Target, an LHH domain-containing protein from Bacillota: MVYYDPSGYKKKGMDCGGKGDSFGKNDKDEIIEDLGDGTFKIKNWDGYPNGPKPDGPFKILEGEKYDSARKEANKANANIHKQNPSVKGMQIHEVHPVKFGGSPTNITNKIPLTPKEHAKYTTWWNRLLRKIKK

Starting nanobody, numbered sequentially along its chain: EVQLQASGGGLVQPGGSLRLSCAASGISLEKILVSWYRQAPGKQREVVATITEPDSTNYQDSVEGRFTISRDMAKNTVYLQMNSLKPEDTAVYFCNALLFANSLLNYWGQGTQVTVSS

Predicted starting complex, target first:
């Protein structure tokens, strides 16, 4: 599988602001495509870790919707750990993250990762979230 | 049909080395969580080493620095190199593959005996 270079470099270039730059909006349009129904596609995967990439579409869960989904995911992951000693020391990552509307419980949406590898995904998704929110 | 074949056990003196092999057929071990477990007489089976990808490994504290888990993708085989063996390492060793598919699937190999005795 071929991975793209990190898009952070393009972000810095946008910050320099050529003539006529609009506020942040152009940067967001380079990263995501709003589908008009509360969901979006990701256009730029630069810097995404060397591993599975979800297809989308994506949405951002907030408040009780997120809290409920995260609780369900944590419960499912705890059960995986209880029943499978070989995952000790690993973290269960949702390939399509729960924060972005992914299934909290489907095994097809889960992979075991070391904390070091899992942190690469968390960093990438948190960076994306910051860019999208405002 | 999925089969895991564990081999390489034997009798060694303290300080010796052994290499265990877990060869798979019917399933690719690439990017699957593969583990070595051991069960000593009168003890519960415990996980000693796990590999998910070539660089993603985890070890039980008592074997870290002495045991190395590795994978040969061309041979679809996972190895456990055991160095500086101690009598406390005496156990039957089992390999396990845990596949995240539509459900969690566990595959077990038969055990291979490792005995560390002077």
């Amino acid at each position: 599988m071929v991975y793209y270079d990190p898009s952070g470099y393009k972000k810095k270039g946008m910050d320099c602001g050529g003539k006529g730059d609009s506020f942040g909006k152009n940067d967001k349009d380079e990263i995501i495509e709003d589908l008009g129904d509360g969901t979006f596609k990701i256009k730029n995967w630069d810097g995404y870790p060397n591993g599975p990439k979800p297809d989308g579409p994506f949405k951002i869960l907030e408040g009780e919707k997120y809290d409920s989904a995260r609780k369900e995911a944590n419960k499912a992951n705890a059960n995986i750990h209880k029943q499978n000693p070989s995952v000790k020391g690993m973290q269960i990552h949702e390939v399509h993250p729960v924060k972005f509307g992914g299934s909290p419980t489907n095994i097809t949406n889960k992979i075991p990762l070391t904390p070091k590898e899992h942190a690469k995904y968390t960093t990438w998704w948190n960076r994306l979230l910051r860019k999208i929110k405002k | 049909e999925v089969q895991l074949q564990a081999s390489g056990g034997g009798l060694v003196q303290p300080g010796g080395s052994l290499r265990l092999s877990c060869a798979a057929s019917g399933i690719s071990l690439e990017k699957i969580l593969v583990s070595w477990y051991r069960q000593a007489p009168g003890k519960q089976r415990e996980v000693v080493a796990t590999i998910t990808e070539p660089d993603s490994t985890n070890y039980q504290d008592s074997v870290e620095g002495r045991f190395t888990i590795s994978r040969d993708m061309a041979k679809n085989t996972v190895y456990l190199q055991m160095n500086s063996l101690k009598p406390e390492d005496t156990a039957v060793y089992f390999c396990n593959a845990l596949l995240f598919a539509n459900s969690l699937l566990n595959y077990w190999g038969q055990g291979t005996q490792v005995t560390v005795s002077s």

All structures and outcomes described here were predicted by computation, and none was measured in an experiment.

## Candidate 1: Asn96Tyr + Phe100Tyr

Against the starting design, the first incumbent, Asn96Tyr + Phe100Tyr was predicted to leave the nanobody a far poorer binder. In the binder's CDR3, Phe100 had nestled among target Ile80, Ile92, Ile107, Lys110 and Pro112, while Asn96 only grazed target Ser86. The variant could not be placed reliably on the target. A hydroxyl in that largely nonpolar pocket may have been costly, but so may the larger ring at 96.

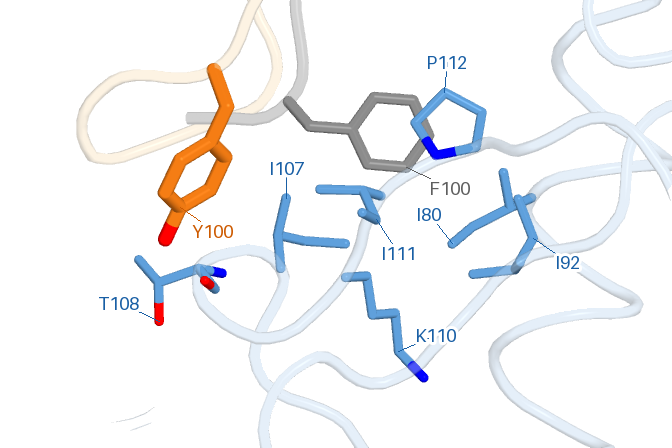
Phe100Tyr overlaid on the incumbent's pose, with the old side chain gray, the new one orange and target residues, including Ile80, Ile107 and Pro112, blue. Here and below, any dashes link polar atoms that lie close in one sampled model; the description keeps to bonds found in a majority of the models.

## Candidate 2: Phe100Asn

Phe100Asn likely made a far poorer binder than the incumbent. It replaced the ring lying against the target's isoleucines with a small polar amide, and no dependable complex emerged. Because this edit came alone, it suggested that the pocket needed nonpolar bulk.

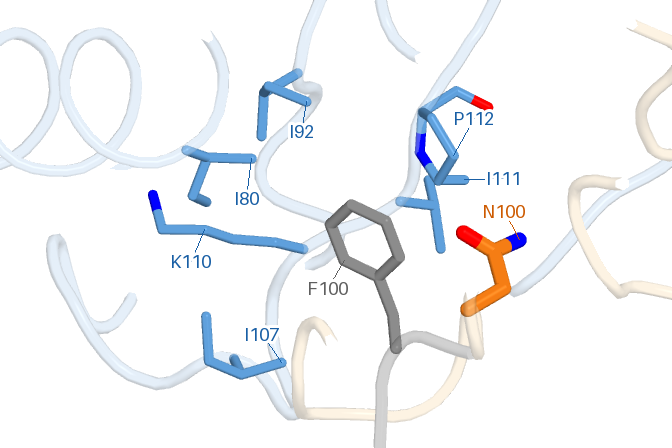
Phe100Asn overlaid on the incumbent's pose, among target Ile80, Ile92, Ile107 and Pro112.

## Candidate 3: Ser35Gly + Ser56Ile + Phe100Leu + Asn106Asp

As far as predicted binding went, Ser35Gly + Ser56Ile + Phe100Leu + Asn106Asp was strongly detrimental. The binder's two serines had made only marginal contact, but Phe100 had occupied the pocket and Asn106 had hydrogen-bonded to target Asn84. Leucine may have underfilled the pocket, or aspartate's charge may have been unwelcome. With no trustworthy structure and four simultaneous edits, the cause stayed open.

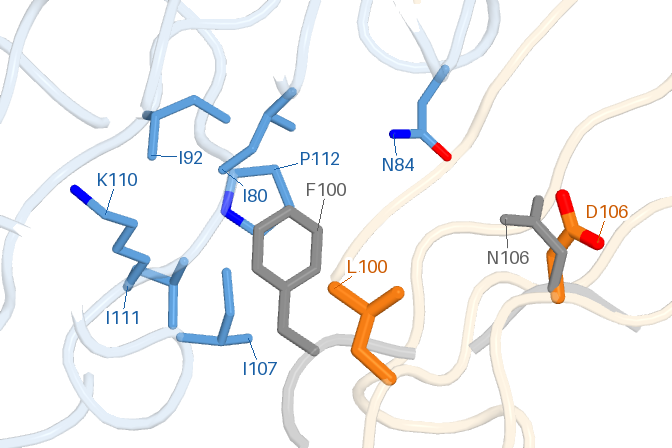
Phe100Leu and Asn106Asp overlaid on the incumbent's pose, near target Ile80, Asn84 and Ile107.

## Candidate 4: Leu104Lys

Modelled binding after Leu104Lys was sharply reduced. Binder Leu104, in CDR3, had rested against target Ile80 and Ile107, sharing them with Phe100. The variant found no convincing binding position, plausibly because burying a charge beside isoleucines strips away its water without supplying a polar partner.

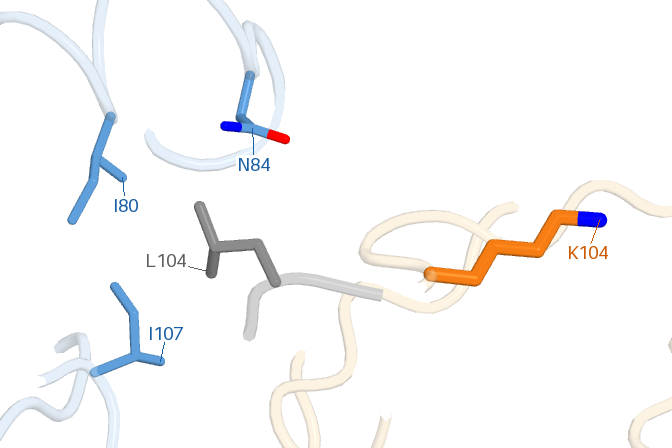
Leu104Lys overlaid on the incumbent's pose, beside target Ile80, Asn84 and Ile107.

## Candidate 5: Leu98Gln

Leu98Gln was predicted to render the nanobody much less potent at binding. Its CDR3 residue Leu98 had leaned on target Asn84, and the new contacts could not be established. Although asparagine is polar, offering it an amide did not help. The leucine probably contributed through its shape and nonpolar surface.

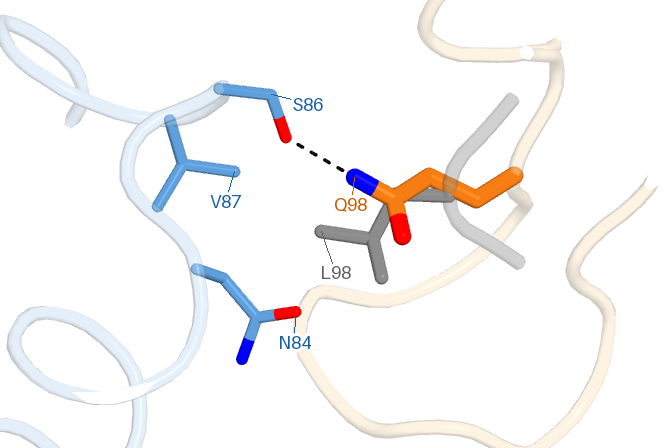
Leu98Gln beside target Asn84, Ser86 and Val87.

## Candidate 6: Leu33Val

With Leu33Val introduced, binding was expected to stay about the same. Binder Leu33, in CDR1, had touched target Ser86, Val87 and Pro112, whereas the shorter valine reached only Pro112. The lost contacts therefore seemed dispensable, but without a gain the incumbent kept its leucine.

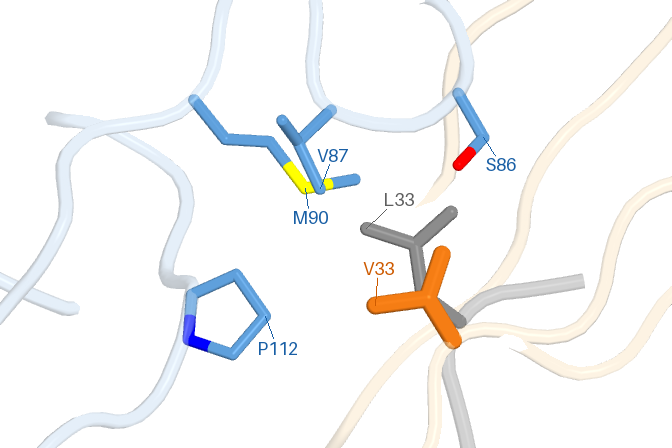
Leu33Val near target Ser86, Val87, Met90 and Pro112.

## Candidate 7: Thr50Leu

Against the incumbent, Thr50Leu was predicted to leave a much poorer binder. Thr50, in the binder's CDR2, had hydrogen-bonded to the backbone of target Ser86. Leucine has no hydroxyl and takes more room, and either difference could explain why the variant had no well-defined placement.

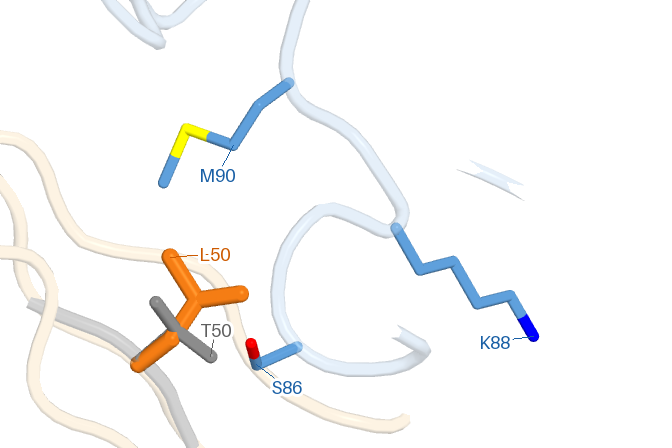
Thr50Leu overlaid on the incumbent's pose, near target Ser86, Lys88 and Met90.

## Candidate 8: Leu33Tyr + Leu98Ile + Phe100Tyr + Leu104Val

Leu33Tyr + Leu98Ile + Phe100Tyr + Leu104Val likely gave a far weaker binder than the incumbent. The original side chains had covered target Asn84, Ser86, Val87 and the isoleucine-rich pocket, and their replacements yielded no credible complex. No single edit could be blamed, but remaining broadly hydrophobic was apparently insufficient when so many shapes changed.

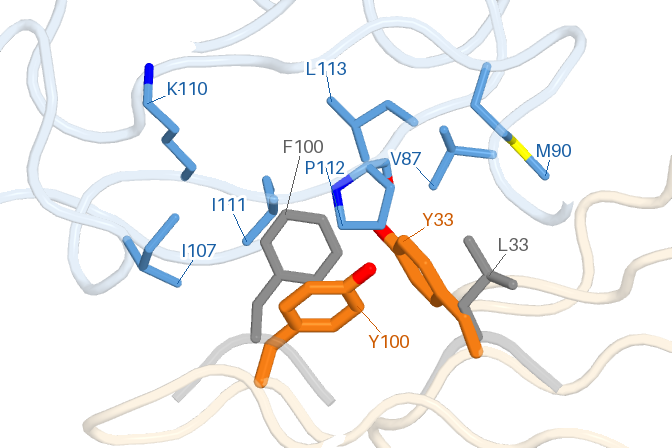
Phe100Tyr and Leu33Tyr overlaid on the incumbent's pose, near target Val87, Met90, Ile107 and Pro112.

## Candidate 9: Asn58Gly + Leu98Ile

For computed binding, Asn58Gly + Leu98Ile was highly detrimental. Glycine removed the CDR2 side chain that had hydrogen-bonded to the backbone of target Lys88, while isoleucine moved a branch point in the side chain facing target Asn84. Either could have loosened the fit, and the resulting structure was too uncertain to tell.

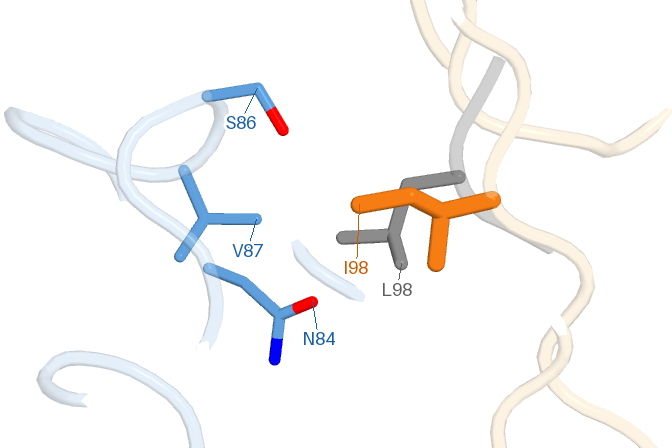
Leu98Ile beside target Asn84, Ser86 and Val87.

## Candidate 10: Ser35Thr + Leu98Asn

Predicted binding after Ser35Thr + Leu98Asn was greatly reduced. Binder Ser35 had merely brushed target Ser86, whereas Leu98 had sat against target Asn84. No reliable arrangement was found. The result echoed Leu98Gln and pointed to an unsuitable amide at 98, although the threonine may have contributed.

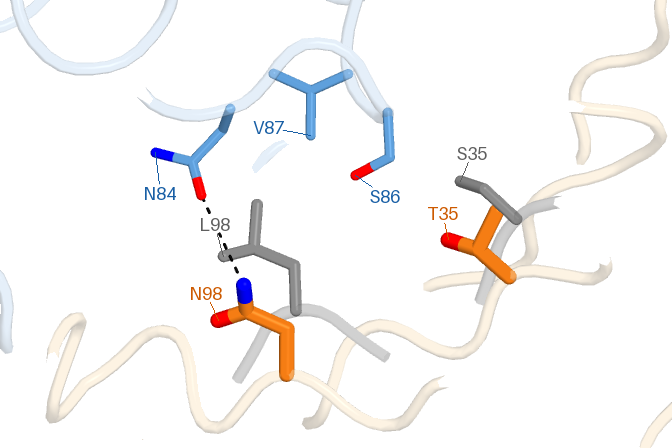
Leu98Asn and Ser35Thr near target Asn84, Ser86 and Val87.

## Candidate 11: Phe100Tyr + Asn106Asp

Phe100Tyr + Asn106Asp rendered the nanobody far less potent in modelled binding. The edits added a hydroxyl to the ring in the target's nonpolar pocket and a charge beside target Asn84, leaving the binding position unresolved. Every candidate carrying Tyr100 had fared badly, which cast suspicion on it, though it was never tried alone.

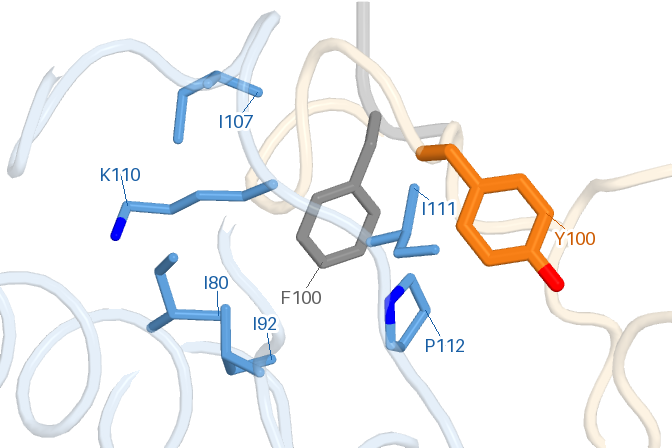
Phe100Tyr overlaid on the incumbent's pose, among target Ile80, Ile92, Ile107 and Pro112.

## Candidate 12: Thr50Tyr + Ala101Leu

With Thr50Tyr + Ala101Leu introduced, binding was expected to weaken severely. Binder Thr50 had bonded to the target's Ser86 backbone, while Ala101 had skimmed target Ile107 and Thr108. The variant could not be positioned with any certainty. As with Thr50Leu, crowding at 50 was plausible, though Leu101 could also have interfered. The starting design remained the incumbent.

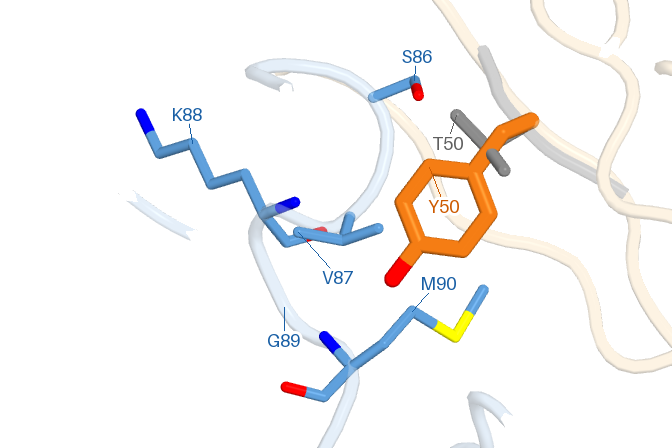
Thr50Tyr overlaid on the incumbent's pose, beside the target stretch from Ser86 to Met90.

## Candidate 13: Pro54Leu

Against the incumbent, Pro54Leu was predicted to make a better binder. Pro54, in CDR2, had made no lasting contact, but leucine reached target Ile111, Leu113, Glu117 and Tyr121. Nearby, binder Thr52 and Ser56 gained hydrogen bonds to target Glu117, and binder Glu53 met target Ile111.

Covering this largely hydrophobic patch, with polar bonds alongside, apparently outweighed the losses: binder Leu33 parted from target Ser86 and Val87, and binder Phe100 from target Ile92. This candidate became the incumbent.

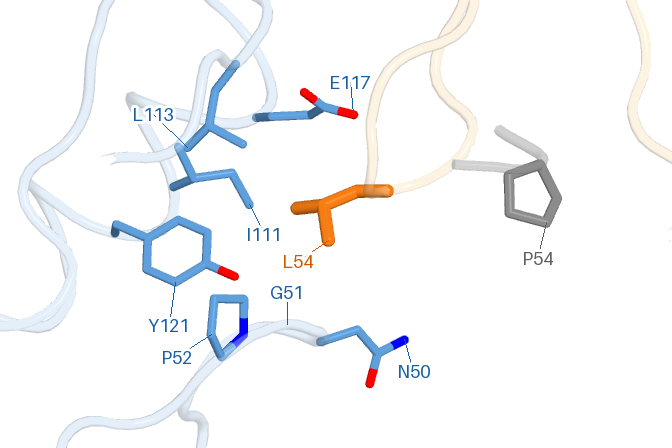
Pro54Leu, with the old binder overlaid on the new pose, near target Ile111, Leu113, Glu117 and Tyr121.

## Candidate 14: Glu53Pro + Asn58Arg

Glu53Pro + Asn58Arg likely produced a better binder than the incumbent. Binder Pro53 kept the contact with target Ile111 and added Pro112. Binder Arg58 gave up asparagine's bond to the target's Lys88 backbone and instead lay along target Gly89, Met90 and Thr114. Proline may have suited the nonpolar surface better than glutamate, and arginine offered longer reach, but their effects were not separated.

Both edits were carried forward, even though binder Tyr37 lost contact with target Pro85 and binder Thr50 lost its bond to target Ser86. That bond thus seemed expendable here, hinting that bulk had been the earlier problem at 50.

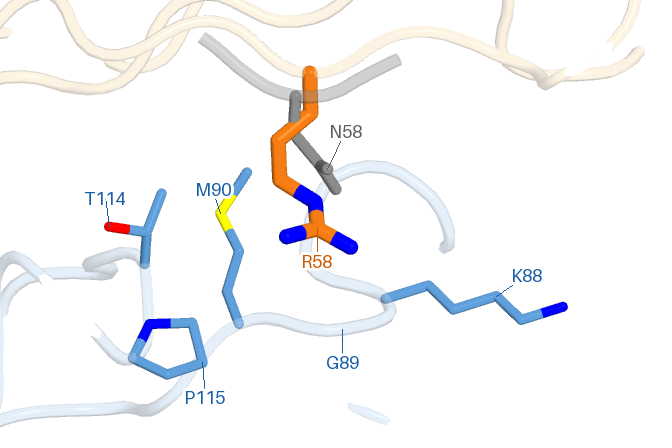
Asn58Arg near target Lys88, Gly89, Met90 and Thr114.

## Candidate 15: Ile32Leu + Ser103Gly

As far as predicted binding went, Ile32Leu + Ser103Gly was detrimental. Binder position 32 made no steady contact before or after, and 103 stayed at the fringe of target Ile107. However, the backbone hydrogen bond between binder Ala101 and target Thr108 disappeared. Glycine may have loosened CDR3, though the edited residues' own contacts did not explain the result. Neither edit was kept.

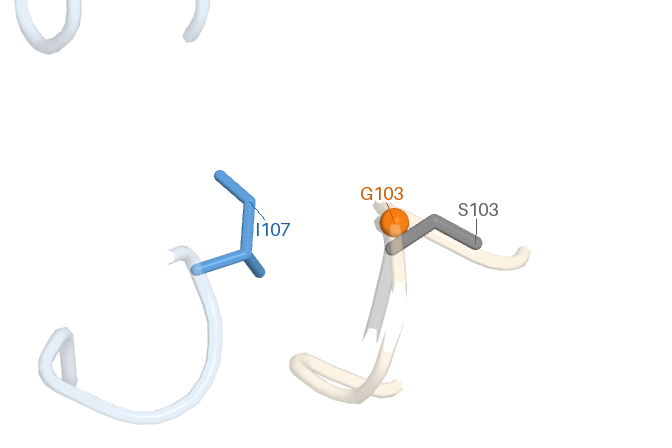
Ser103Gly beside target Ile107.

## Candidate 16: Thr52His + Asn102Trp

Computed binding after Thr52His + Asn102Trp was steeply reduced. Binder His52 retained contact with target Met90 and added Leu113, but forfeited threonine's hydrogen bond to Glu117. Binder Trp102, like the asparagine, hardly engaged target Ile107 and Thr108.

Elsewhere, binder Leu33 regained target Ser86, but Tyr37 lost its bond to that residue's backbone, and binder Thr50 and Pro53 separated from target Met90 and Pro112, respectively. The larger histidine may have disturbed the interface, though tryptophan could not be cleared. The incumbent stood.

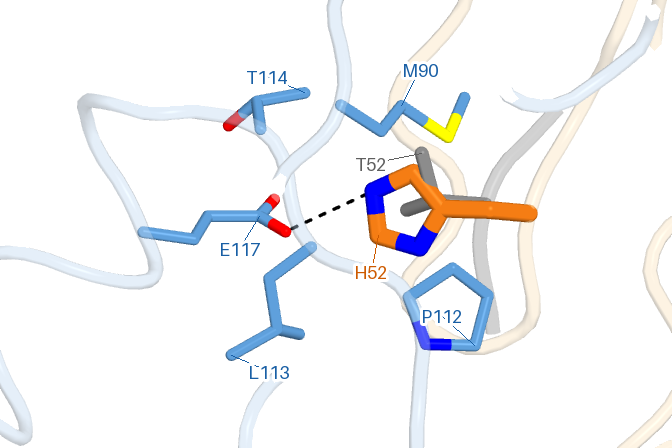
Thr52His near target Met90, Leu113 and Glu117.

## Candidate 17: Ala101Ser

Ala101Ser was predicted to render the nanobody neither more nor less potent at binding. Either residue hydrogen-bonded through its backbone to the backbone of target Thr108, which probably explained why an added side-chain hydroxyl mattered little. The incumbent was unchanged.

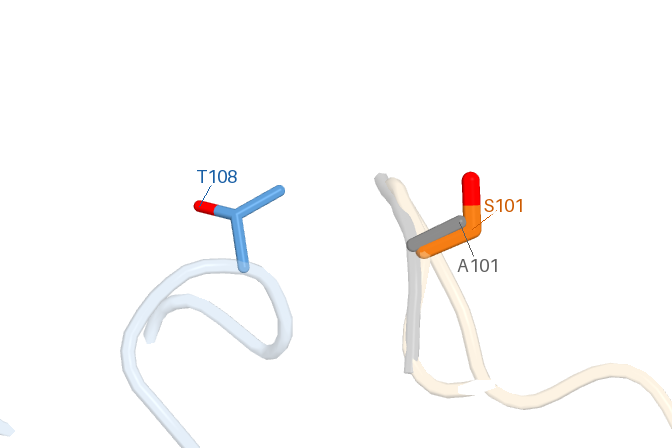
Ala101Ser beside target Thr108.

## Candidate 18: Asp55Gly + Ser56Gly + Ala101Ser + Leu104Ile

With Asp55Gly + Ser56Gly + Ala101Ser + Leu104Ile introduced, binding was expected to improve. Binder position 55 stayed at the edge of target Glu117, so removing its negative charge may have eased repulsion. Gly56 kept the backbone bond to Glu117 while shedding serine's other contacts with it. Binder Ser101 preserved the bond to target Thr108, and Ile104 reached target Ile80 and Ile107, where the incumbent's leucine had by then held only Ile80.

Binder Leu33 also gained target Ser86, Thr52 gained target Leu113, and Arg58 bonded to the target's Lys88 backbone. In exchange, Leu33 left target Met90, Arg58 left target Thr114, and binder Asn106 lost its bond to target Asn84. Ala101Ser alone had been neutral, so the gain probably involved the other edits, whose shares were unknown. All four were kept.

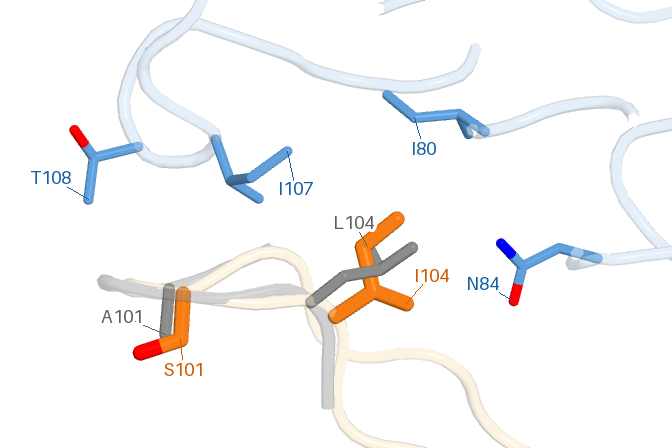
Leu104Ile and Ala101Ser near target Ile80, Asn84, Ile107 and Thr108.

## What the predictions favored

Candidate 18 was the best design overall and was predicted to bind far better than the start. It carried Glu53Pro + Pro54Leu + Asp55Gly + Ser56Gly + Asn58Arg + Ala101Ser + Leu104Ile, and its interface was modelled with confidence.

Final sequence: EVQLQASGGGLVQPGGSLRLSCAASGISLEKILVSWYRQAPGKQREVVATITPLGGTRYQDSVEGRFTISRDMAKNTVYLQMNSLKPEDTAVYFCNALLFSNSILNYWGQGTQVTVSS

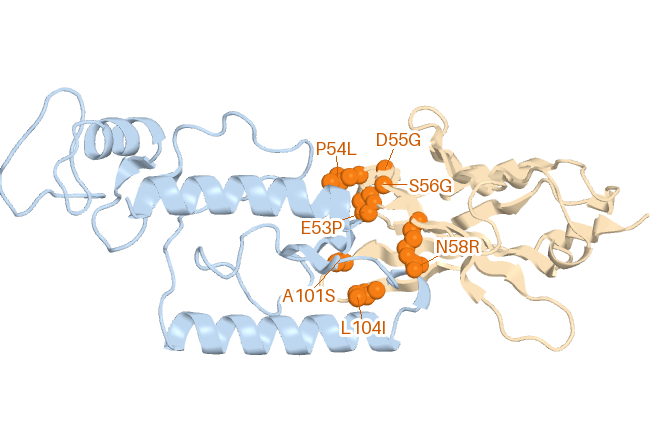
The whole final complex, with the target pale blue, the binder pale orange and side chains that differ from the start as orange spheres.

The predictions favored a binder that covered two largely hydrophobic areas of the target. In CDR3, that meant phenylalanine at 100 and leucine or isoleucine at 104 against the pocket around target Ile80 and Ile107, supported by leucine at 98 against target Asn84. In CDR2, it meant leucine at 54 against target Ile111, Leu113 and Tyr121, the only improvement traced to a single edit. Proline at 53 and arginine at 58 were favored as a pair.

Hydrogen bonds completed the modelled interface: binder Thr52 and the Gly56 backbone engaged target Glu117, while binder Tyr37, Arg58 and the Ser101 backbone engaged the target's backbone at Ser86, Lys88 and Thr108, respectively. Valine at binder position 33 and either alanine or serine at 101 were tolerated.

The predictions argued most directly against a polar amide at binder position 98 or 100, lysine at 104 and a bulky side chain at 50. Tyrosine or leucine at 100 and histidine at 52 also looked best avoided, although they appeared only alongside other edits.